Biochemist: The target is the sulfurtransferase TusE from Pseudomonadota, with this sequence: MVIAENEGISLSPEHWEVVRFVRDFYLEFNTSPAIRMLVKAMANKFGEEKGNSRYLYRLFPKGPAKQATKIAGLPKPVKCI

The starting antibody Fv, numbered sequentially along its heavy chain (HC) and light chain (LC), is: VH: QVQLVQSGAEVKKPGSSVKVSCKASGGNFRIYEISWVRQAPGQGLEYLGYILHVVGYERYNQKFKGRVTITADKSTSTAYMELSSLRSEDTAVYYCAREDEFEESGPQYIYWGQGTMVTVSS VL: DVVMTQSPLSLPVTLGQPASISCRSSQSIDEKYDDDILYWFQQRPGQSPRRLIYKISNRDSGVPDRFSGSGSGTDFTLKISRVEAEDVGVYYCMQSTIESWTFGQGTKLEIK

A model of the two together, with the target as the first chain:
């Protein structure tokens, strides 16, 4: 809640769905998803209506992967290896 | 550091199938996205499809009308491309490639395998 | 379907002279939200493709600065300021979307 307010976002059920999805992704794969992977993974689970950039950027204007990961309390993806 | 090593050349008869493997090494083995591209002799690059194996998400070039199946085995970090109902025009070098991303607006990387020659002849 | 059209398809160049390769997309490439990514690849004879440029204008590590990419919308250009013998090969533009990859036809660069 505090991080969401600092990001300028009121958490709706739709926001929570994405934040939980990112958290579950991290728990399963030990990394946070980057944006193109988040779009694909969301499309696979929830369909194209929620698995697209327009939907995700509407919820998280400063970057869905960045903001959802930060709100979930997770580390950023590992850089270039 | 990321390396993609493909299986060896194959000679096939029309109507049969071929399955090419692509083993990834180096980098983060828990994130795995493999695309497949082919190149007929003297021709350009042609996209076949990809798999994001961490979630089982797959997309295919519709030109192949279900003749292509892309799978992955996360325990071995290996992706597979199977092309069925082979024709002589399927003779090509088949490449796997891995497209990585990191952060929004950040770098994008593509790593290519060495290629696998598939020859279809009667 | 997106179509990527390269010109010229054959490009003979004198050593040390500039070269320019055009790539046109049938639909506007919008890099907003990282949905669409324009790449340039070099394929030397008998080798796998090698990335030169990502996101229109960013050189890959180890690519000489004589290579540059530019463009927006539907029109993109790869330039080589001074062609060297090692630059012989086929050059491809490619659009990467969430859904698929689309390659241009390739431009064969030769030393004349």
């Amino acid at each position: 809640m505090v991080i969401a307010e600092n990001e300028g976002i009121s958490l709706s059920p739709e926001h929570w769905e994405v934040v939980r999805f990112v958290r579950d992704f991290y728990l399963e794969f030990n990394t946070s998803p980057a944006i193109r992977m988040l779009v694909k993974a969301m499309a696979n689970k929830f369909g194209e209506e929620k698995g697209n950039s327009r939907y995700l950027y509407r919820l998280f204007p400063k970057g869905p992967a960045k903001q959802a990961t930060k709100i979930a309390g997770l580390p950023k993806p590992v850089k270039c290896i | 550091q990321v390396q993609l090593v493909q299986s060896g050349a194959e000679v096939k008869k029309p109507g049969s199938s071929v399955k090419v493997s692509c083993k990834a090494s180096g980098g983060n083995f828990r994130i795995y996205e493999i695309s497949w591209v082919r190149q007929a002799p003297g021709q350009g690059l042609e996209y076949l499809g990809y798999i994001l194996h961490v979630v089982g998400y797959e997309r295919y070039n519709q030109k192949f009308k279900g003749r292509v199946t892309i799978t992955a085995d996360k325990s071995t970090s290996t992706a597979y491309m199977e092309l069925s109902s082979l024709r002589s025009e399927d003779t090509a070098v088949y490449y796997c490639a891995r497209e990585d991303e990191f952060e929004e607006s950040g770098p994008q990387y593509i790593y290519w395998g060495q290629g696998t020659m598939v020859t279809v002849s009667s | 379907d997106v179509v990527m059209t390269q010109s010229p398809l054959s490009l003979p160049v004198t050593l040390g002279q500039p070269a320019s390769i055009s790539c046109r997309s049938s639909q506007s490439i919008d890099e907003k939200y990282d949905d669409d990514i324009l790449y340039w690849f070099q394929q030397r004879p008998g080798q796998s493709p090698r990335r030169l440029i990502y996101k229109i204008s960013n050189r890959d590590s180890g690519v000489p600065d004589r290579f540059s990419g530019s463009g927006s919308g539907t029109d993109f250009t790869l330039k080589i300021s001074r062609v060297e013998a090692e630059d012989v090969g086929v050059y491809y533009c490619m659009q990467s979307t969430i859904e698929s990859w689309t390659f241009g036809q390739g431009t064969k660069l030769e030393i004349k």

Structural biologist: All structures and binding effects here are computed predictions, not experimental measurements.

Biochemist: The first round is HC R59K, at a CDR-H2 arginine with no stable target contact. Should we expect the binder to improve?

Structural biologist: No, expect no meaningful change. The lysine only grazes target E48, so exchanging positive side chains here probably matters little. The starting design remains the parent.

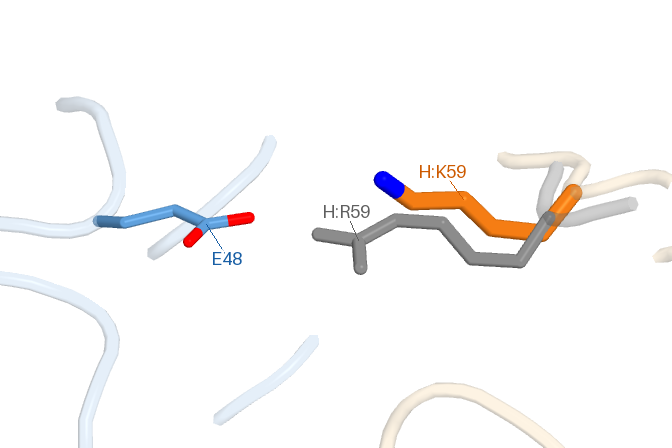
HC R59K near target E48, with the old side chain gray, the new one orange and target residues blue. Each close-up shows one of several predicted models, with close polar atoms joined by dashes; the text counts only contacts that most of the models share.

Biochemist: HC V54, in CDR-H2, rests against target F25 and F29. With HC V54I, is binding tightened or loosened?

Structural biologist: Seemingly neither, in the prediction, so valine stays. Isoleucine meets target F29 and M37 but leaves F25, which looks like an even trade of hydrophobic contacts.

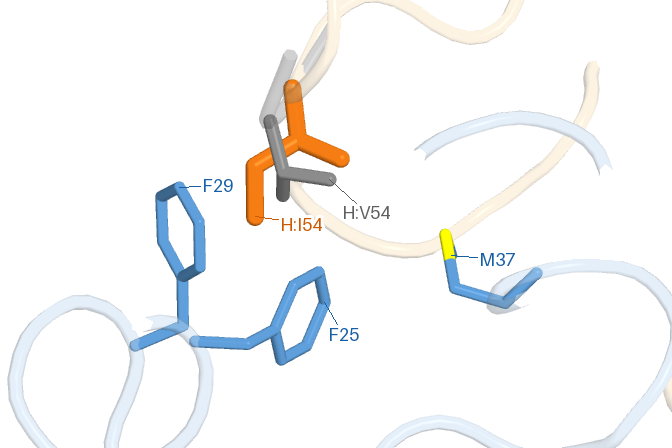
HC V54I with target F25, F29 and M37.

Biochemist: HC S105, in CDR-H3, has no lasting contact with the target. How does HC S105D affect recognition?

Structural biologist: Predicted recognition is essentially the same, and the parent stands. Aspartate finds no partner either, so the added charge apparently contributes little.

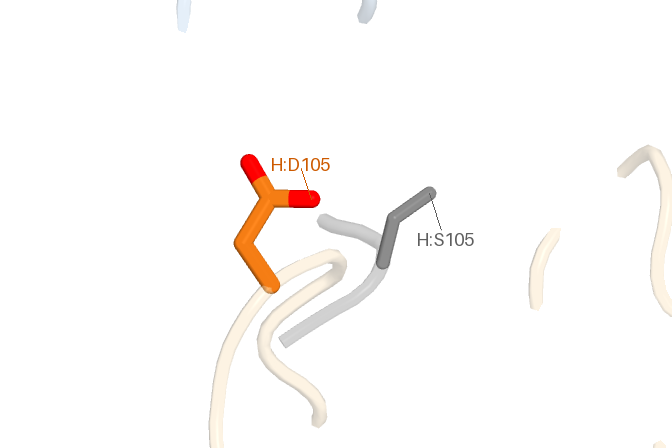
HC S105D, with the old binder laid onto the new pose and no target residue close enough to draw.

Biochemist: HC Y109, also in CDR-H3, likewise lacks a steady target partner. If we introduced HC Y109L, should we expect an improvement?

Structural biologist: No, expect a decline, so tyrosine stays. Leucine makes no stable contact either, but HC E99 switches its salt bridge from target R36 to K79, HC E33 picks up R36, and some packing on target A34 and I35 disappears. The ring may help organise the loop, though that is an indirect explanation.

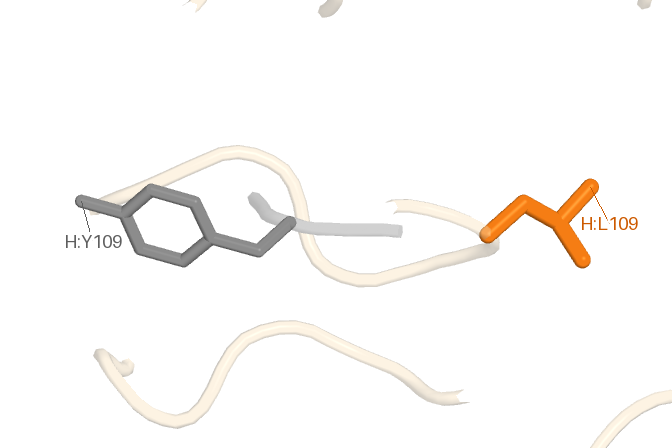
HC Y109L, with the old binder overlaid on the new pose and no target residue within drawing range.

Biochemist: HC F102, in the same loop, lies against target K79. Does HC F102L tighten or loosen binding?

Structural biologist: Neither, by the look of the model. Leucine instead packs against target I35 and R36, with a hydrogen bond between its backbone and that of I35. The new contacts seem to balance the old, and the parent is unchanged.

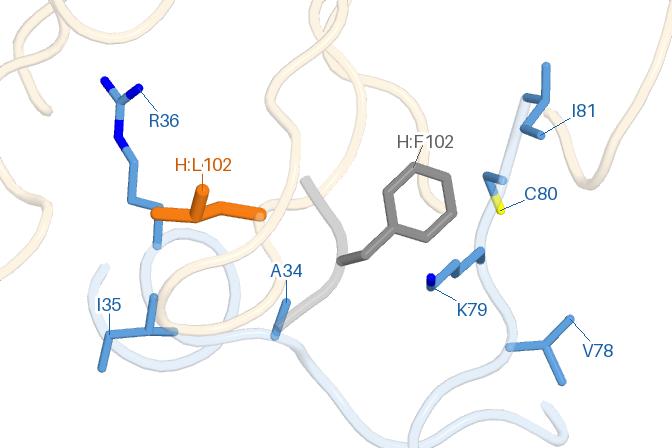
HC F102L with target A34, I35, R36 and V78 through I81.

Biochemist: LC D34, in CDR-L1, sits against target I35. Could you help me understand the effect of LC D34A on recognition?

Structural biologist: Recognition is predicted to improve, and this becomes the parent. The alanine backbone hydrogen-bonds to target R36. Elsewhere, HC E103 gains a backbone-to-backbone hydrogen bond with target I35 and packing on K66, while HC F102 reaches target P77, although HC E104 leaves I35. Removing a carboxylate from beside a hydrophobic residue plausibly lets both loops settle better.

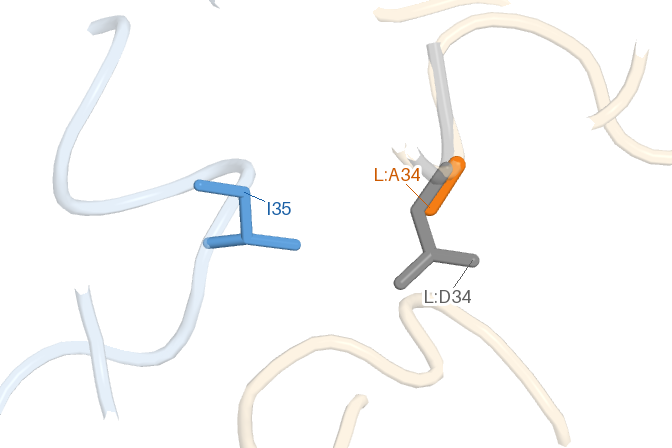
LC D34A beside target I35.

Biochemist: HC Y111, at the end of CDR-H3, just brushes target C80. Would HC Y111W improve the binder?

Structural biologist: No, expect no real difference. Tryptophan is just as marginal against that cysteine, so the larger ring probably has little to grip. Tyrosine is retained.

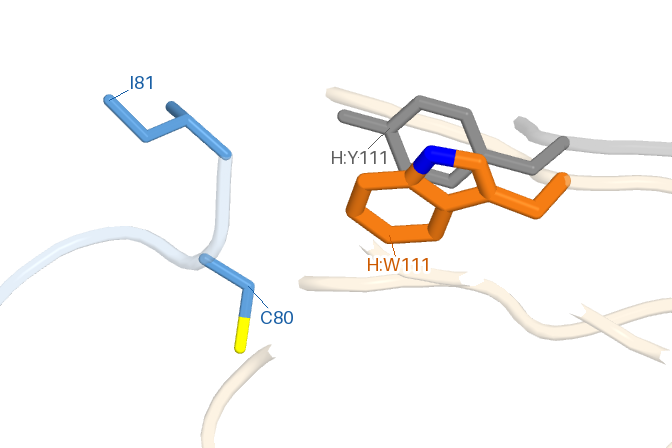
HC Y111W with target C80 and I81.

Biochemist: LC S96, in CDR-L3, hydrogen-bonds to target R36 through both backbone and side chain. With LC S96E, is binding tightened or loosened?

Structural biologist: Loosened, according to the prediction, so serine stays. Glutamate forms salt bridges with target R36 and K40, but the pose shifts and HC V55 loses its hold on target A41 and N44. The longer side chain probably cannot fit the geometry that serine supports, despite its complementary charge.

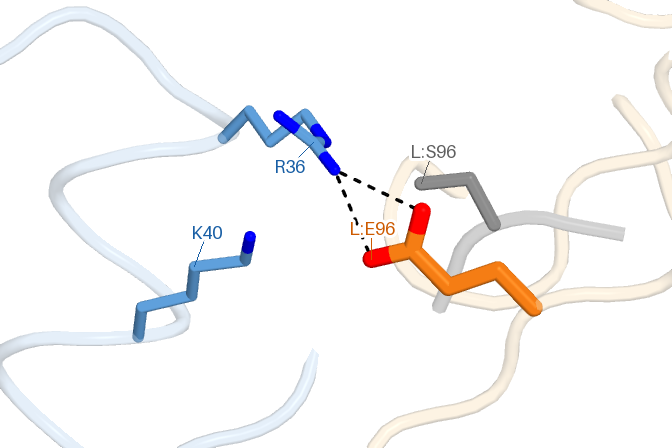
LC S96E with target R36 and K40, the old binder laid onto the new pose.

Biochemist: HC V55, in CDR-H2, contacts target A41, and its backbone hydrogen-bonds to target N44. What does HC V55L do to recognition?

Structural biologist: Modelled recognition improves, and the mutation joins LC D34A in the parent. Leucine packs against target M37, K40 and A41. Its extra reach seems to cover this helix well enough to outweigh losing the N44 bond and the packing of HC Y50 on target K40.

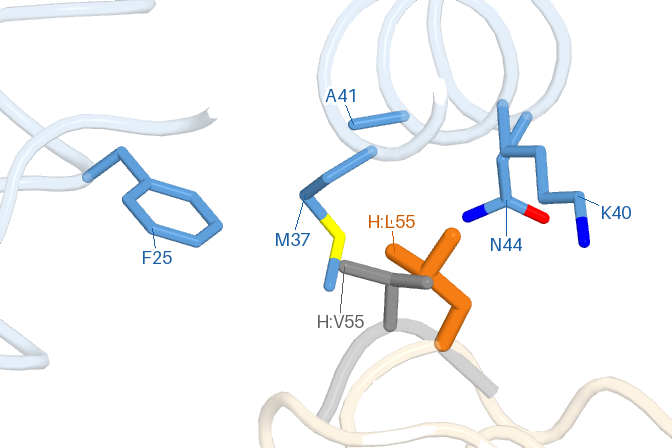
HC V55L with target F25, M37, K40, A41 and N44.

Biochemist: In this parent, HC P107 in CDR-H3 leans on target R36. If we introduced HC P107L, should we expect a better binder?

Structural biologist: No, expect a large decline, and proline is kept. Leucine has no stable target contact, HC F102 leaves target P77, and HC E103 loses its backbone bond to target I35. Proline restricts the backbone, so it probably holds the loop in a shape that several contacts depend on.

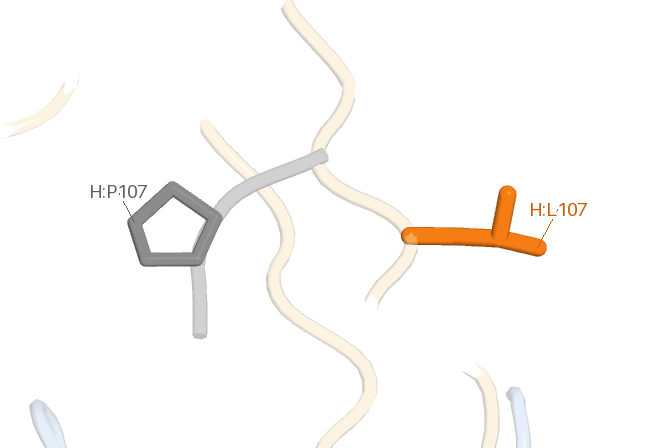
HC P107L, with the old binder superimposed on the new pose and no target residue near enough to show.

Biochemist: HC Y50, in CDR-H2, now hydrogen-bonds to target K40. Does HC Y50Q make binding tighter or looser?

Structural biologist: Much looser, as computed, so the parent stands. Glutamine only skims that lysine, and CDR-H3 contacts rearrange, with HC E103 losing target I35 and P77. Glutamine can also form hydrogen bonds, so I suspect what is missing is the ring's bulk, which may support the surrounding loops.

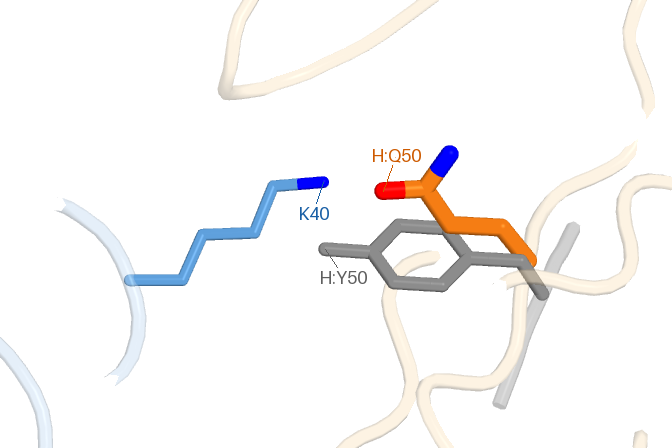
HC Y50Q with target K40.

Biochemist: HC E103, in CDR-H3, pairs its backbone with that of target I35 and lies against target K66 and P77. How does recognition respond to HC E103S?

Structural biologist: Recognition is predicted to suffer, so glutamate stays. Serine makes only glancing contact with target A34 and I35, and the neighbouring HC F102 and E104 both lose packing. The long acidic side chain beside a lysine may be what positions this stretch of backbone.

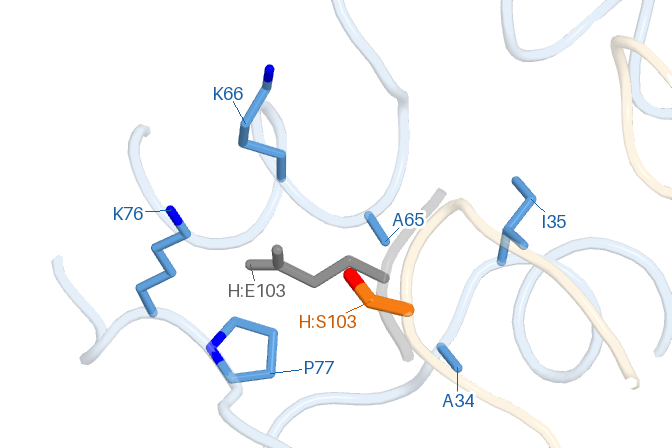
HC E103S with target A34, I35, A65, K66, K76 and P77.

Biochemist: LC T97, in CDR-L3, hydrogen-bonds to target R36 through its backbone. Should we expect LC T97V to help?

Structural biologist: No, expect a decline, and threonine is retained. Valine has no lasting target contact, the pose shifts, and HC Y50 loses its bond to target K40. The two side chains are similar in shape, so the hydroxyl may help orient the backbone, though the contacts do not show how.

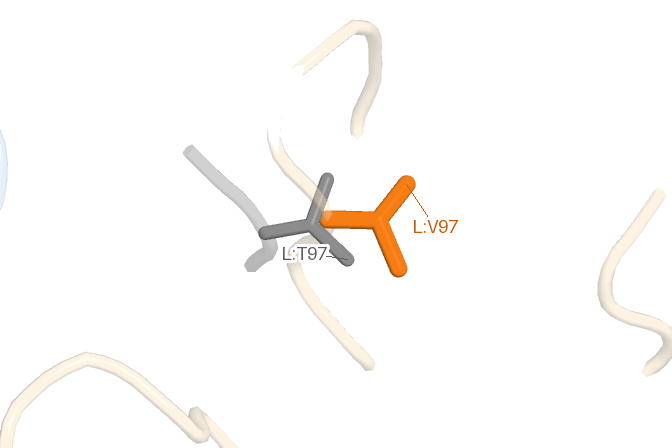
LC T97V, with the old binder laid onto the new pose and no target residue close enough to draw.

Biochemist: HC Y57, in CDR-H2, only lightly touches target K40 and N44 in this parent. With HC Y57R, is binding tightened or loosened?

Structural biologist: Tightened, by the look of the prediction, and the mutation is carried forward. Arginine packs along target K40 and hydrogen-bonds to N44. HC L55 also gains contacts with target F21 and N44, and HC N28 with target F29, while the HC Y50 bond to K40 is lost. Arginine's long stem and polar tip presumably suit this spot despite the nearby positive charge.

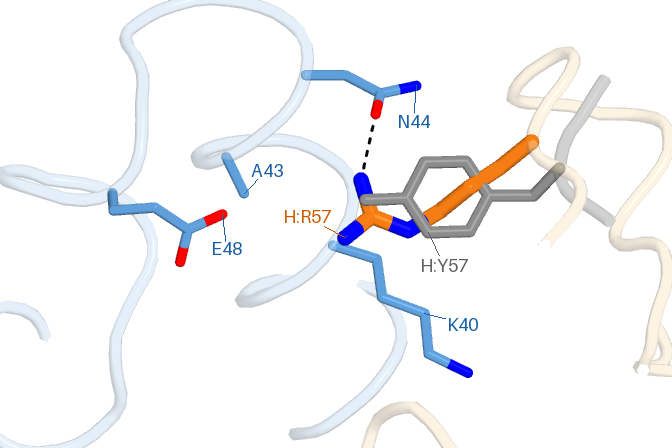
HC Y57R with target K40, A43, N44 and E48.

Biochemist: That leaves HC Y50 just grazing target K40. Could you explain the effect of HC Y50D on recognition?

Structural biologist: Predicted recognition suffers badly, so tyrosine stays. Aspartate makes no stable contact, even with that lysine, and heavy-chain contacts with target F21, F25 and F29 are lost. Since the tyrosine hardly touches the target here, both substitutions at this position point to a structural role for its ring.

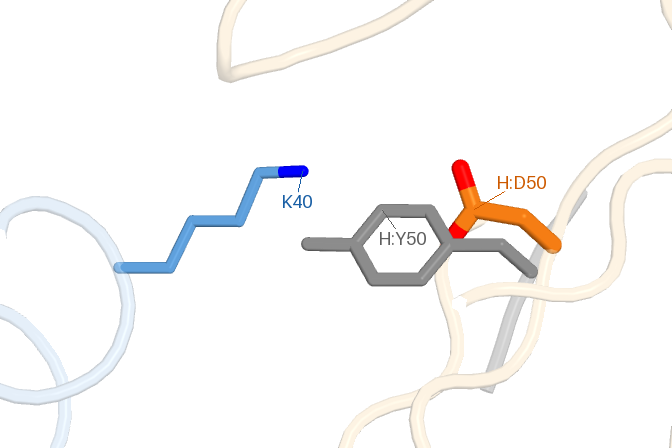
HC Y50D with target K40.

Biochemist: Which design ranks highest overall?

Structural biologist: The one carrying LC D34A + HC V55L + HC Y57R. It is predicted to be far better than the start, with a confidently modelled interface. Its sequence is: VH: QVQLVQSGAEVKKPGSSVKVSCKASGGNFRIYEISWVRQAPGQGLEYLGYILHVLGRERYNQKFKGRVTITADKSTSTAYMELSSLRSEDTAVYYCAREDEFEESGPQYIYWGQGTMVTVSS VL: DVVMTQSPLSLPVTLGQPASISCRSSQSIDEKYADDILYWFQQRPGQSPRRLIYKISNRDSGVPDRFSGSGSGTDFTLKISRVEAEDVGVYYCMQSTIESWTFGQGTKLEIK

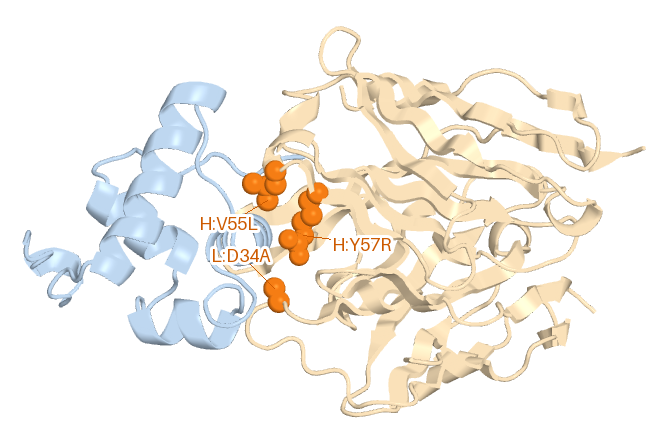
The whole final complex, with the target pale blue, the binder pale orange and side chains that differ from the start as orange spheres.

Biochemist: So what does this target want from a binder?

Structural biologist: The predictions favour a close fit around target R36. It takes a salt bridge from HC E99, packing from HC E101 and P107, and hydrogen bonds from LC A34, D35, S96 and T97, largely through their backbones. Small, uncharged residues are preferred over acidic ones at LC 34 and 96. In CDR-H3, long glutamates sit well, with HC E103 against target K66 and P77, and HC E104 bonding to the backbone of target A65 and K66.

They also favour hydrophobic cover for target F21, F25, F29 and M37, supplied by HC I31, L52, V54 and L55, with leucine preferred to valine at HC 55. Beside that patch, HC E33 pairs with target K40, and a long hydrogen-bond donor, arginine, at HC 57 reaches target N44.

Above all, the predictions argue against replacing the HC Y50 ring with a smaller polar group or giving up HC P107. They also disfavour shortening HC E103, or losing the HC Y109 ring or the LC T97 hydroxyl. Side chains that appear to shape the loops can matter as much as those that touch the target.